# A minibinder against a restriction endonuclease type II-like domain

The target is a restriction endonuclease type II-like domain-containing protein from Betaproteobacteria.

Target sequence: MRLSLAEAKRLGLKIAAATPAARSTAGRGRKGRMPEDVLWMSVRASYPEAVREYQGAVPGRRFRIDVALVDEKIAIECDGWQYHGKFKSAHETDRERQNLLAVAGWLILRFTSGQIFKDLSGVSATIDAAVQQRRALL

Starting binder sequence: YNDYEDFKDFLDKLMDLLLSRMRERKRRAKGLSKEEREKLKKNLEEFEEEMKEFEKDMKEEMKKEKQ

Structure prediction before any mutation:
Amino acid sequence: MRLSLAEAKRLGLKIAAATPAARSTAGRGRKGRMPEDVLWMSVRASYPEAVREYQGAVPGRRFRIDVALVDEKIAIECDGWQYHGKFKSAHETDRERQNLLAVAGWLILRFTSGQIFKDLSGVSATIDAAVQQRRALL
Amino acid sequence: YNDYEDFKDFLDKLMDLLLSRMRERKRRAKGLSKEEREKLKKNLEEFEEEMKEFEKDMKEEMKKEKQ
């Protein structure tokens, strides 16, 4: 049974527009990154250990992962790949990053904003499958 | 505004998905110790507050994109 707004109010959950002091804090990242924010919330709903903007995946490098499941070594990213791929150096740098993450043992999942907004259930299912597979490895 | 109404529908579906995931976590908690269940309860309460702020922020961001 789905928890409705009315049920949330009966359970004492605060639905009123959150005061600034009551809003969730720390590590939210930049405003205006809506696909990344949706991805973050959907992952965190199932995996509270998820880390946003994680930088520890490749020792000696400061590669930032949008959403990381560190124990499973799963990198989950909204494809920020510039359609403006006319910047050739940006493409080459992204390939190096992706290869180094893979060599460090990271499974990289990339989703477009279209997938996130139009097929979030599919995105979530793919992430769940990756988690199940990685957790099954001993 | 068709795009805005589509966004509201998406946001409602997103919030339902997040709540469903939270309920699933609560159901799976039956095998946890008392301490772990209390930790989970606190985590879920904090997450519910974050969901509501997230919903507000997304609505504000959508209004900005329309301007």
């Amino acid at each position: 049974m789905r928890l409705s707004l009315a049920e949330a109010k009966r359970l004492g959950l605060k639905i009123a527009a959150a005061t600034p002091a009551a809003r969730s804090t720390a590590g939210r990242g930049r405003k205006g990154r809506m696909p990344e924010d949706v991805l973050w919330m959907s992952v965190r709903a199932s995996y509270p250990e998820a880390v946003r903007e994680y930088q520890g995946a490749v020792p000696g490098r400061r590669f930032r992962i949008d959403v990381a499941l560190v124990d499973e070594k799963i990198a989950i990213e909204c494809d920020g790949w510039q359609y403006h791929g006319k910047f050739k150096s940006a493409h080459e740098t992204d390939r190096e990053r992706q290869n180094l993450l893979a060599v460090a043992g990271w499974l990289i999942l990339r989703f477009t904003s279209g997938q996130i907004f139009k097929d979030l259930s599919g995105v979530s299912a793919t992430i769940d499958a990756a988690v199940q597979q990685r957790r099954a490895l001993l | 505004y068709n795009d805005y109404e589509d966004f509201k529908d998406f946001l409602d579906k997103l919030m339902d998905l997040l709540l469903s995931r939270m309920r699933e976590r609560k159901r799976r908690a039956k095998g946890l110790s008392k301490e772990e269940r209390e930790k989970l309860k606190k985590n879920l309460e904090e997450f519910e507050e974050e969901m509501k702020e997230f919903e507000k922020d997304m609505k504000e961001e959508m209004k900005k994109e329309k301007q």

However plausible they seem, the structures and binding effects described here are computed predictions, not measurements.

## The edge near target Pro48 and the binder's second helix

Engagement of the target by the Arg25Glu variant is predicted to wane sharply. In the starting design, which is the first baseline, Arg25 of the binder's first helix hydrogen-bonds to the backbone of target Ala45 and rests against Ser46 and Pro48. The variant cannot be placed reliably. Glutamate is shorter and cannot donate to a backbone carbonyl, which may explain the loss. Arginine stays.

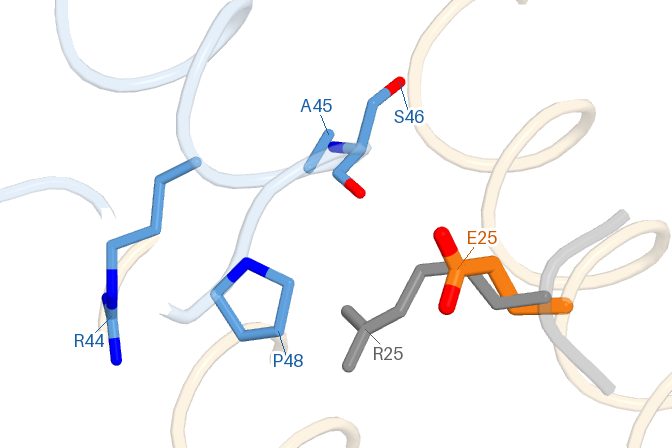
Arg25Glu laid onto the earlier pose near target Arg44, Ala45, Ser46 and Pro48, with the old side chain gray, the new one orange and target residues blue. Throughout, dashed lines are the polar contacts of just the one model drawn; the text goes by what most predictions agree on, which may be fewer bonds.

The Glu61Trp variant is expected to bind about as well as the baseline. Glu61, in the second helix, only grazes target Lys31, Gly32 and Met34. Tryptophan lies against Met34, and in a shifted pose binder Glu50 reaches target Trp40 and Met41. The added contacts bring no evident advantage, and the substitution is not kept.

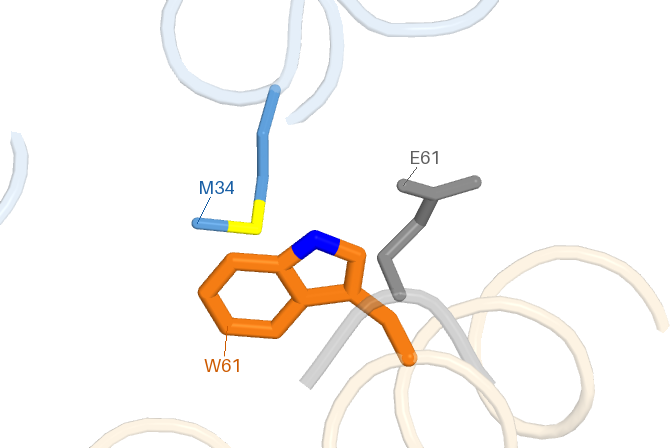
Glu61Trp beside target Met34.

In this binder, Lys52Arg is not expected to alter binding. The pose moves, but neither side chain at this second-helix position makes lasting contact with the target, and the charge is conserved. Lysine remains.

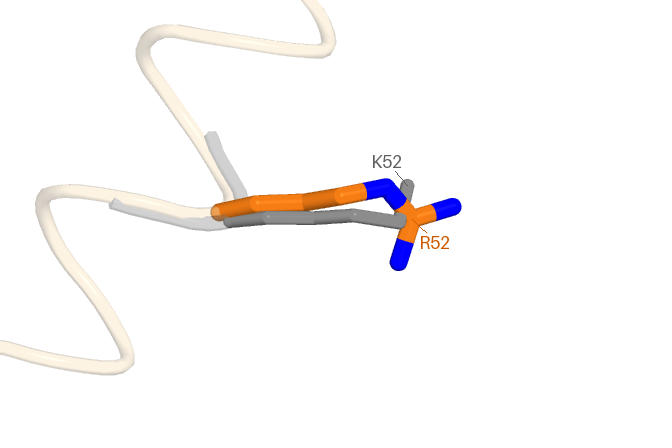
Lys52Arg, with no target residue close enough to be drawn.

Predicted binding, given Glu50Arg, drops steeply. Glu50 in the second helix forms a salt bridge with target Arg44, whereas the variant has no dependable binding pose. Reversing the charge presumably turns attraction into repulsion. The baseline keeps its glutamate.

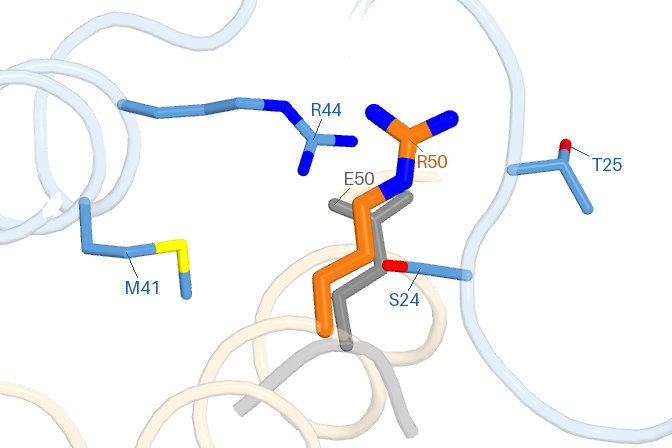
Glu50Arg laid onto the earlier pose near target Ser24, Thr25, Met41 and Arg44.

Within the binder, Met58Gly decreases modelled affinity. Met58 covers target Met34 and Val38 from the second helix, and with glycine the binder's placement becomes uncertain. Glycine offers no side chain to this nonpolar patch and may also loosen the helix. It is set aside.

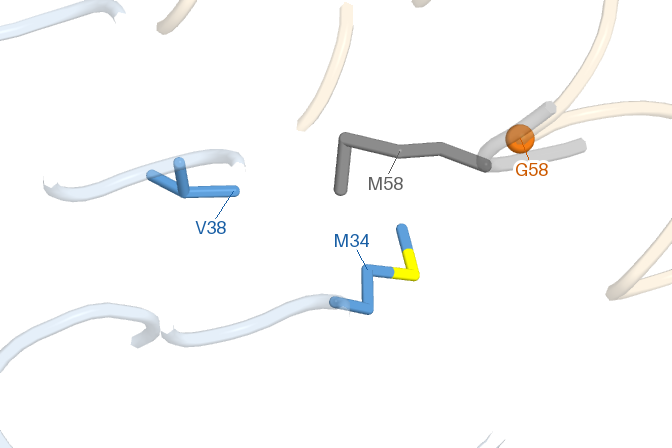
Met58Gly beside target Met34 and Val38.

## Around target Met41, Ser42 and Arg44

With Ala29Leu + Phe47Tyr, engagement of the target is predicted to intensify. Position 29, late in the first helix, has no persistent target contact before or after. In the second helix, Tyr47 preserves the phenylalanine's contacts with target Met41, Arg44 and Ala45 and adds a hydrogen bond to the Met41 backbone. Elsewhere, binder Arg25 bonds to the backbone of target Arg44, and binder Leu40 meets target Ile15.

The tyrosine hydroxyl is an appealing explanation, since it adds a polar bond without sacrificing the ring, but this step cannot separate the substitutions. Both enter the baseline.

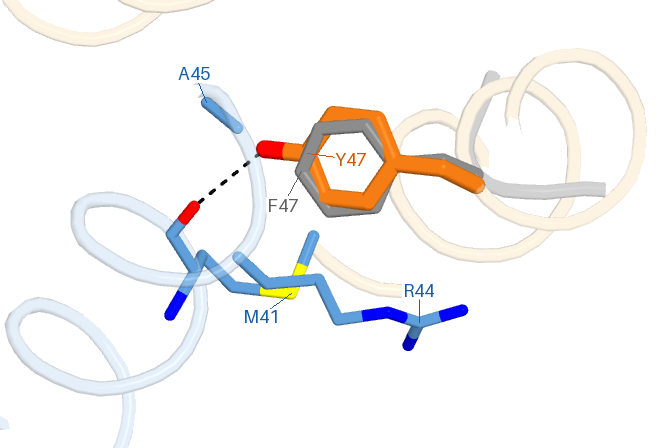
Phe47Tyr among target Met41, Arg44 and Ala45.

The Leu17His + Met22Leu variant is predicted to bind more avidly than the baseline. Both positions lie in the first helix. Leu17 rests on target Leu120; histidine keeps that contact, extends to Ser121 and hydrogen-bonds to Ser42 and Ser124. Position 22 merely brushes target Ala45 with either residue. Nearby contacts rearrange, with binder Arg21 trading target Ala45 for Ser124 and binder Phe10 leaving target Val38.

Histidine plausibly suits a site where serine hydroxyls border a leucine, although its contribution is not isolated. The pair is carried forward.

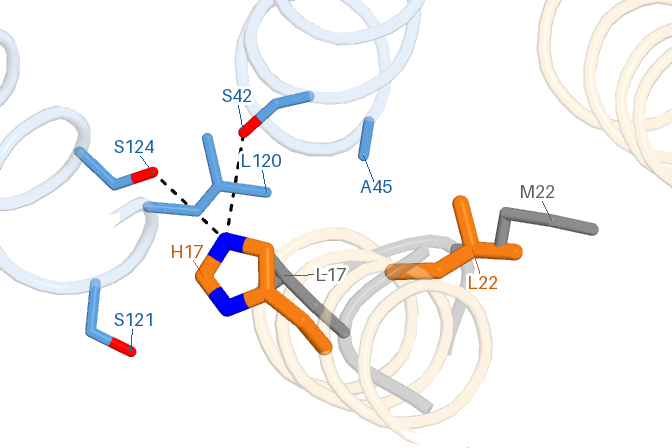
Leu17His + Met22Leu with target Ser42, Ala45, Leu120, Ser121 and Ser124.

In this binder, Glu46Leu has no appreciable effect on predicted binding. Neither residue at this second-helix site holds on to the target, so the new nonpolar surface apparently finds no partner. Glutamate is retained.

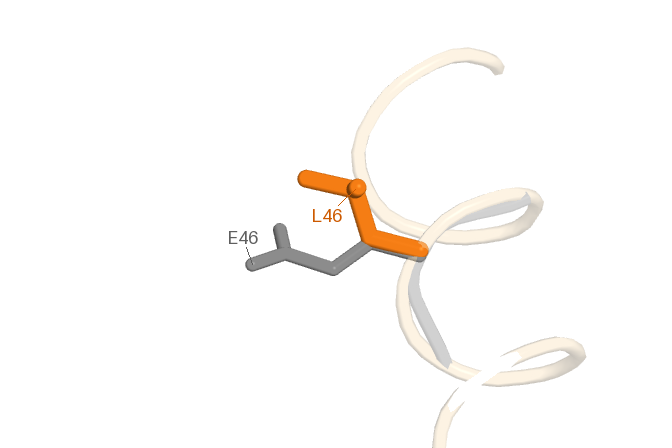
Glu46Leu, with no target residue within drawing range.

Computed binding, given Asn43Asp, stays level. Asn43, early in the second helix, only skims target Pro48. In a shifted pose, aspartate sits against that proline and forms a salt bridge with target Arg44. The cost of stripping water from the charges may offset their attraction. The baseline is unchanged.

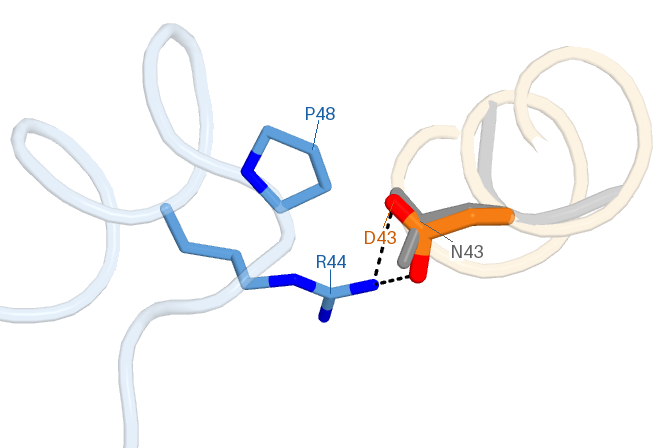
Asn43Asp near target Arg44 and Pro48.

## Along the target helix bearing Met34 and Val38

Within the binder, Met58Tyr greatly decreases predicted affinity. Tyrosine maintains the methionine's contact with target Met34 and adds a hydrogen bond to Asp37. Binder Phe10 also reaches target Met34, and binder Met62 meets target Lys31. These gains do not explain the result. Taken with the glycine variant, it suggests that the site prefers a flexible, nonpolar side chain of moderate size. Methionine stays.

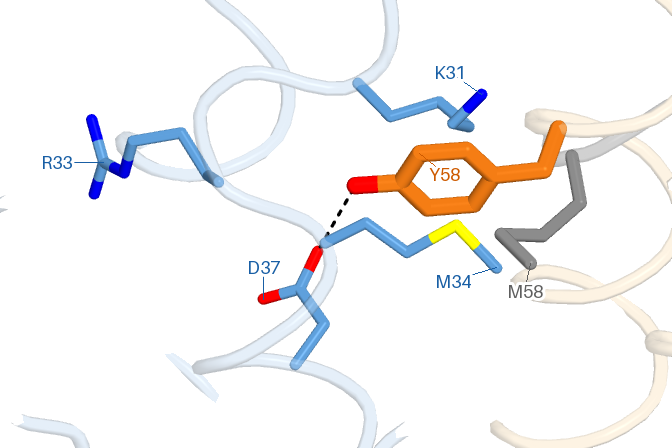
Met58Tyr among target Lys31, Arg33, Met34 and Asp37.

With Glu49Ala + Phe54His, engagement is expected to wane markedly. Both sites are in the second helix, where Glu49 has no regular target partner but Phe54 lies across target Asp37, Val38 and Met41. No trustworthy pose emerges for the variant. A smaller, polar ring on this largely nonpolar surface is the likelier cause, though the alanine cannot be excluded. Neither substitution is adopted.

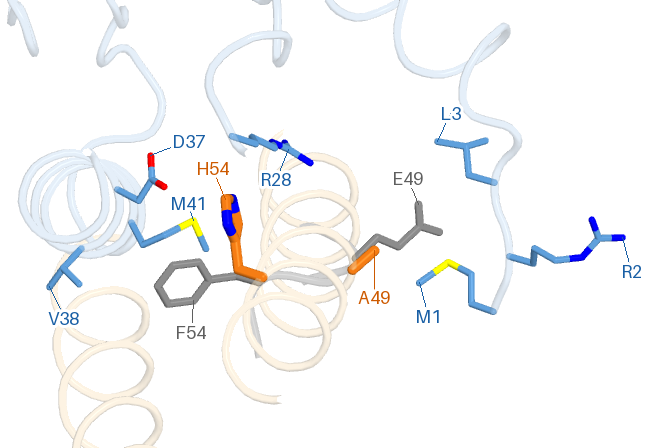
Glu49Ala + Phe54His laid onto the earlier pose, with target residues including Asp37, Val38 and Met41.

The Glu65Val variant is expected to bind more tightly than the baseline. Glu65, near the binder's C-terminus, lightly touches target Lys31, while valine has no sustained target contact in the shifted pose. The contacts offer no explanation for the gain. Valine joins the baseline.

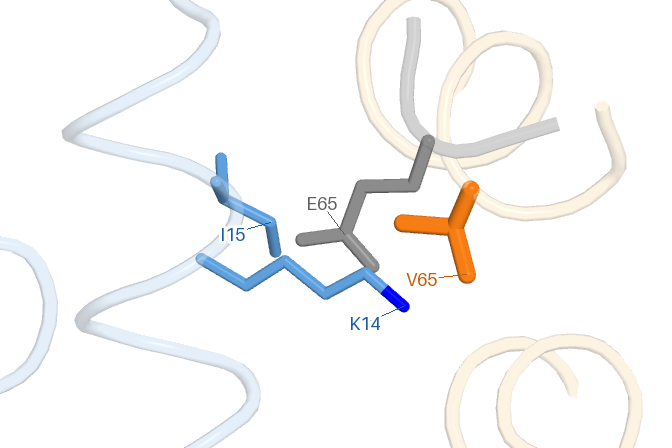
Glu65Val, shown with target Lys14 and Ile15.

## The stretch from target Arg44 to Pro48

In this binder, Asp9Arg + Asn43His is predicted to reduce binding severely. Position 9, in the first helix, stays clear of the target with either residue. In the current baseline, Asn43 lies against target Pro48 and hydrogen-bonds to its backbone. Histidine still touches the proline, but also contacts target Arg44 and bonds to that backbone instead.

As the pose shifts, the binder gains some contacts but loses those of Arg25 with the target's Arg44 backbone, Leu40 with Pro48, and Glu50 with Trp40. The bulkier histidine may disturb this network, but the charge reversal at position 9 could also matter. Both substitutions are discarded.

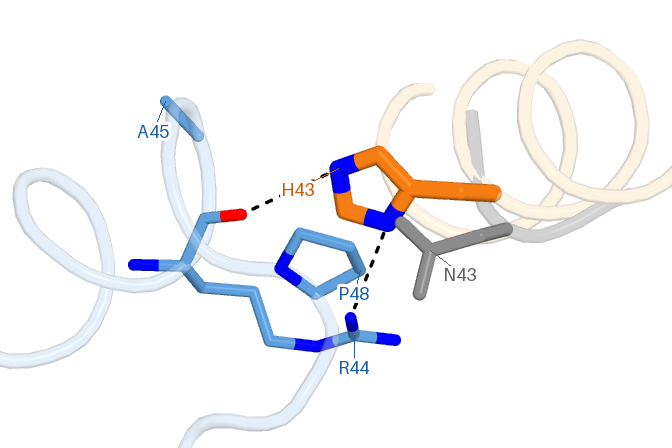
Asn43His beside target Arg44, Ala45 and Pro48.

Modelled binding, given Tyr47Val, falls a long way. Valine keeps only the contact with target Arg44, giving up Met41, Ala45 and the backbone hydrogen bond. The pose changes, and binder His17 and Arg25 lose their bonds to target Ser42 and the Arg44 backbone, respectively. A short, branched side chain seems unable to span the surface that either phenylalanine or tyrosine covers. Tyrosine is kept.

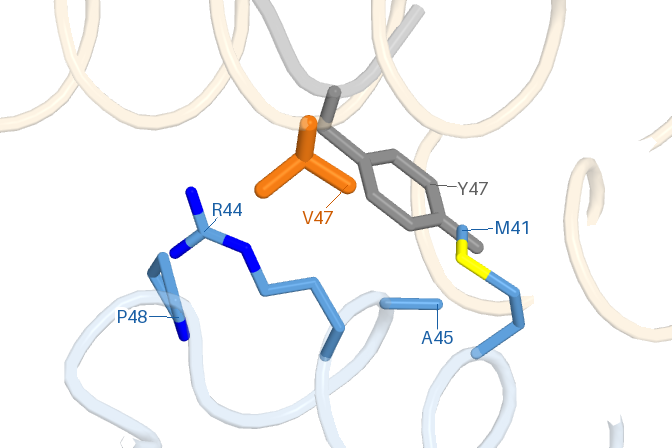
Tyr47Val with target Met41, Arg44, Ala45 and Pro48.

## The binder's ends near target Lys31 and Met34

Within the binder, Val65Arg increases predicted affinity. Where valine has no lasting contact, arginine just reaches target Met34, and the adjusted pose brings binder Phe7 back onto that methionine. The restored aromatic contact may contribute more than the arginine's own faint touch, but the cause is uncertain. Arg65 becomes part of the baseline.

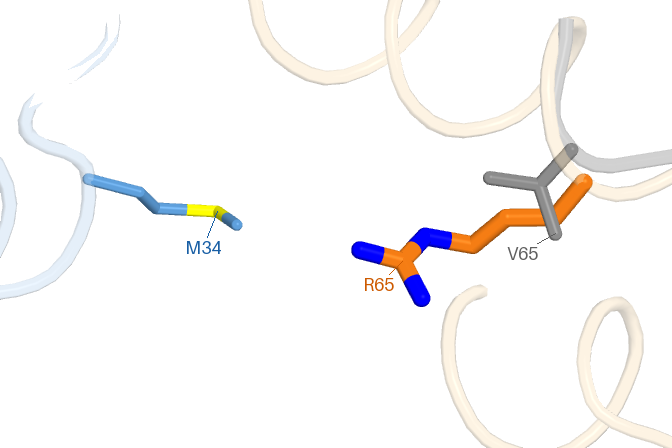
Val65Arg near target Met34.

Engagement by the Phe7Leu variant is predicted to weaken greatly. Phe7, early in the first helix, rests on target Met34. Leucine fails to hold that contact, and the pose shifts, with binder Phe10 meeting target Val38. Aromatic rings pair well with methionine, and leucine may lack the necessary reach and flat face. Phenylalanine remains.

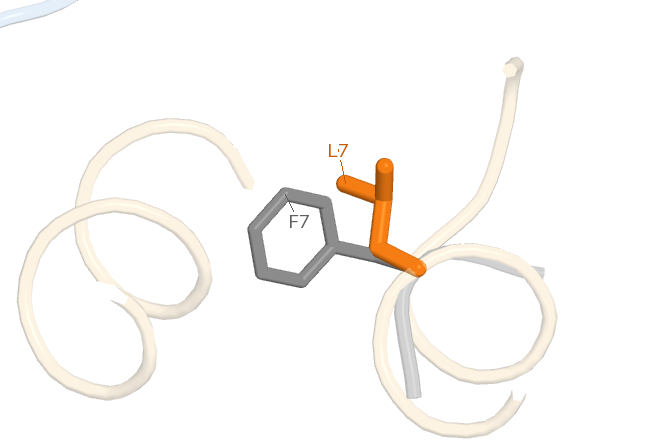
Phe7Leu, with no target residue near enough to appear.

The Lys64Arg variant is predicted to bind about as well as the baseline. Lys64, near the end of the second helix, has no steady partner on the target. Arginine comes close to the similarly charged target Lys31, apparently at little cost on this periphery. The substitution is not taken up.

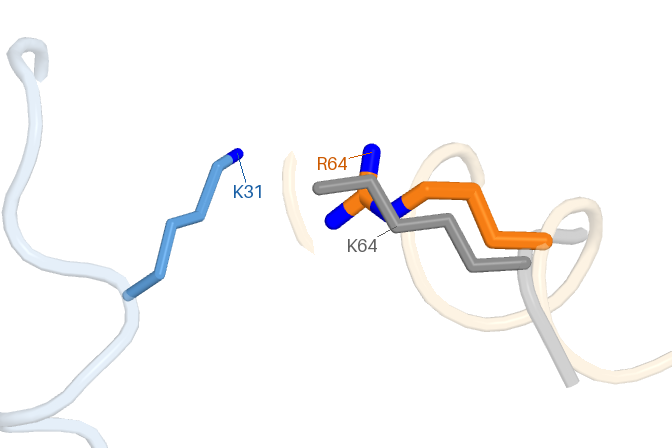
Lys64Arg near target Lys31.

## What the target asks of a binder

The best design carries Leu17His + Met22Leu + Ala29Leu + Phe47Tyr + Glu65Arg. It is predicted to bind far better than the starting design, and its interface is modelled with confidence.

Final binder sequence: YNDYEDFKDFLDKLMDHLLSRLRERKRRLKGLSKEEREKLKKNLEEYEEEMKEFEKDMKEEMKKRKQ

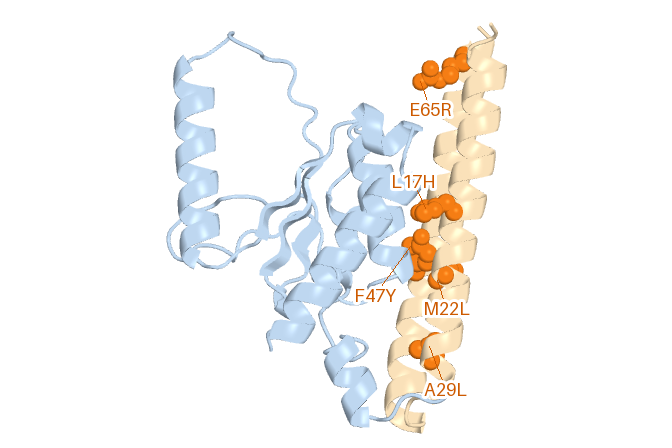
The final complex, with the target pale blue, the binder pale orange and side chains that differ from the start shown as orange spheres.

The predictions favor nonpolar cover along the target helix bearing Met34, Val38 and Met41. Binder Phe7 and the flexible Met58 lie on Met34, an aromatic residue at 54 spans Val38 and Met41, and Tyr47 combines ring contact with a hydrogen bond to the Met41 backbone. Binder Leu14, Leu18 and Met51 complete this surface, and Phe10 rests on target Phe117, though none of these is varied here.

Around that core, the favored design matches the target's polar groups. It offers an acid at 50 for target Arg44, arginine at 25 for the target backbone, and histidine at 17 between target Ser42 and Ser124, the last tested only alongside Met22Leu. Asparagine or aspartate serves at 43, next to target Pro48. Untested salt bridges also join binder Arg21 to target Asp128 and binder Asp57 to target Arg30. At 65, arginine is preferred to valine and valine to glutamate, for reasons the contacts leave unclear.

The predictions argue against reversing the charge at 25 or 50, trading the rings at 7 or 47 for smaller aliphatic side chains, and placing glycine or tyrosine at 58. Histidine at 43 or 54 is suspect, though each is seen only in combination. The substitutions tried at 46, 52, 61 and 64 make little difference, and an added contact or hydrogen bond does not by itself promise stronger predicted binding.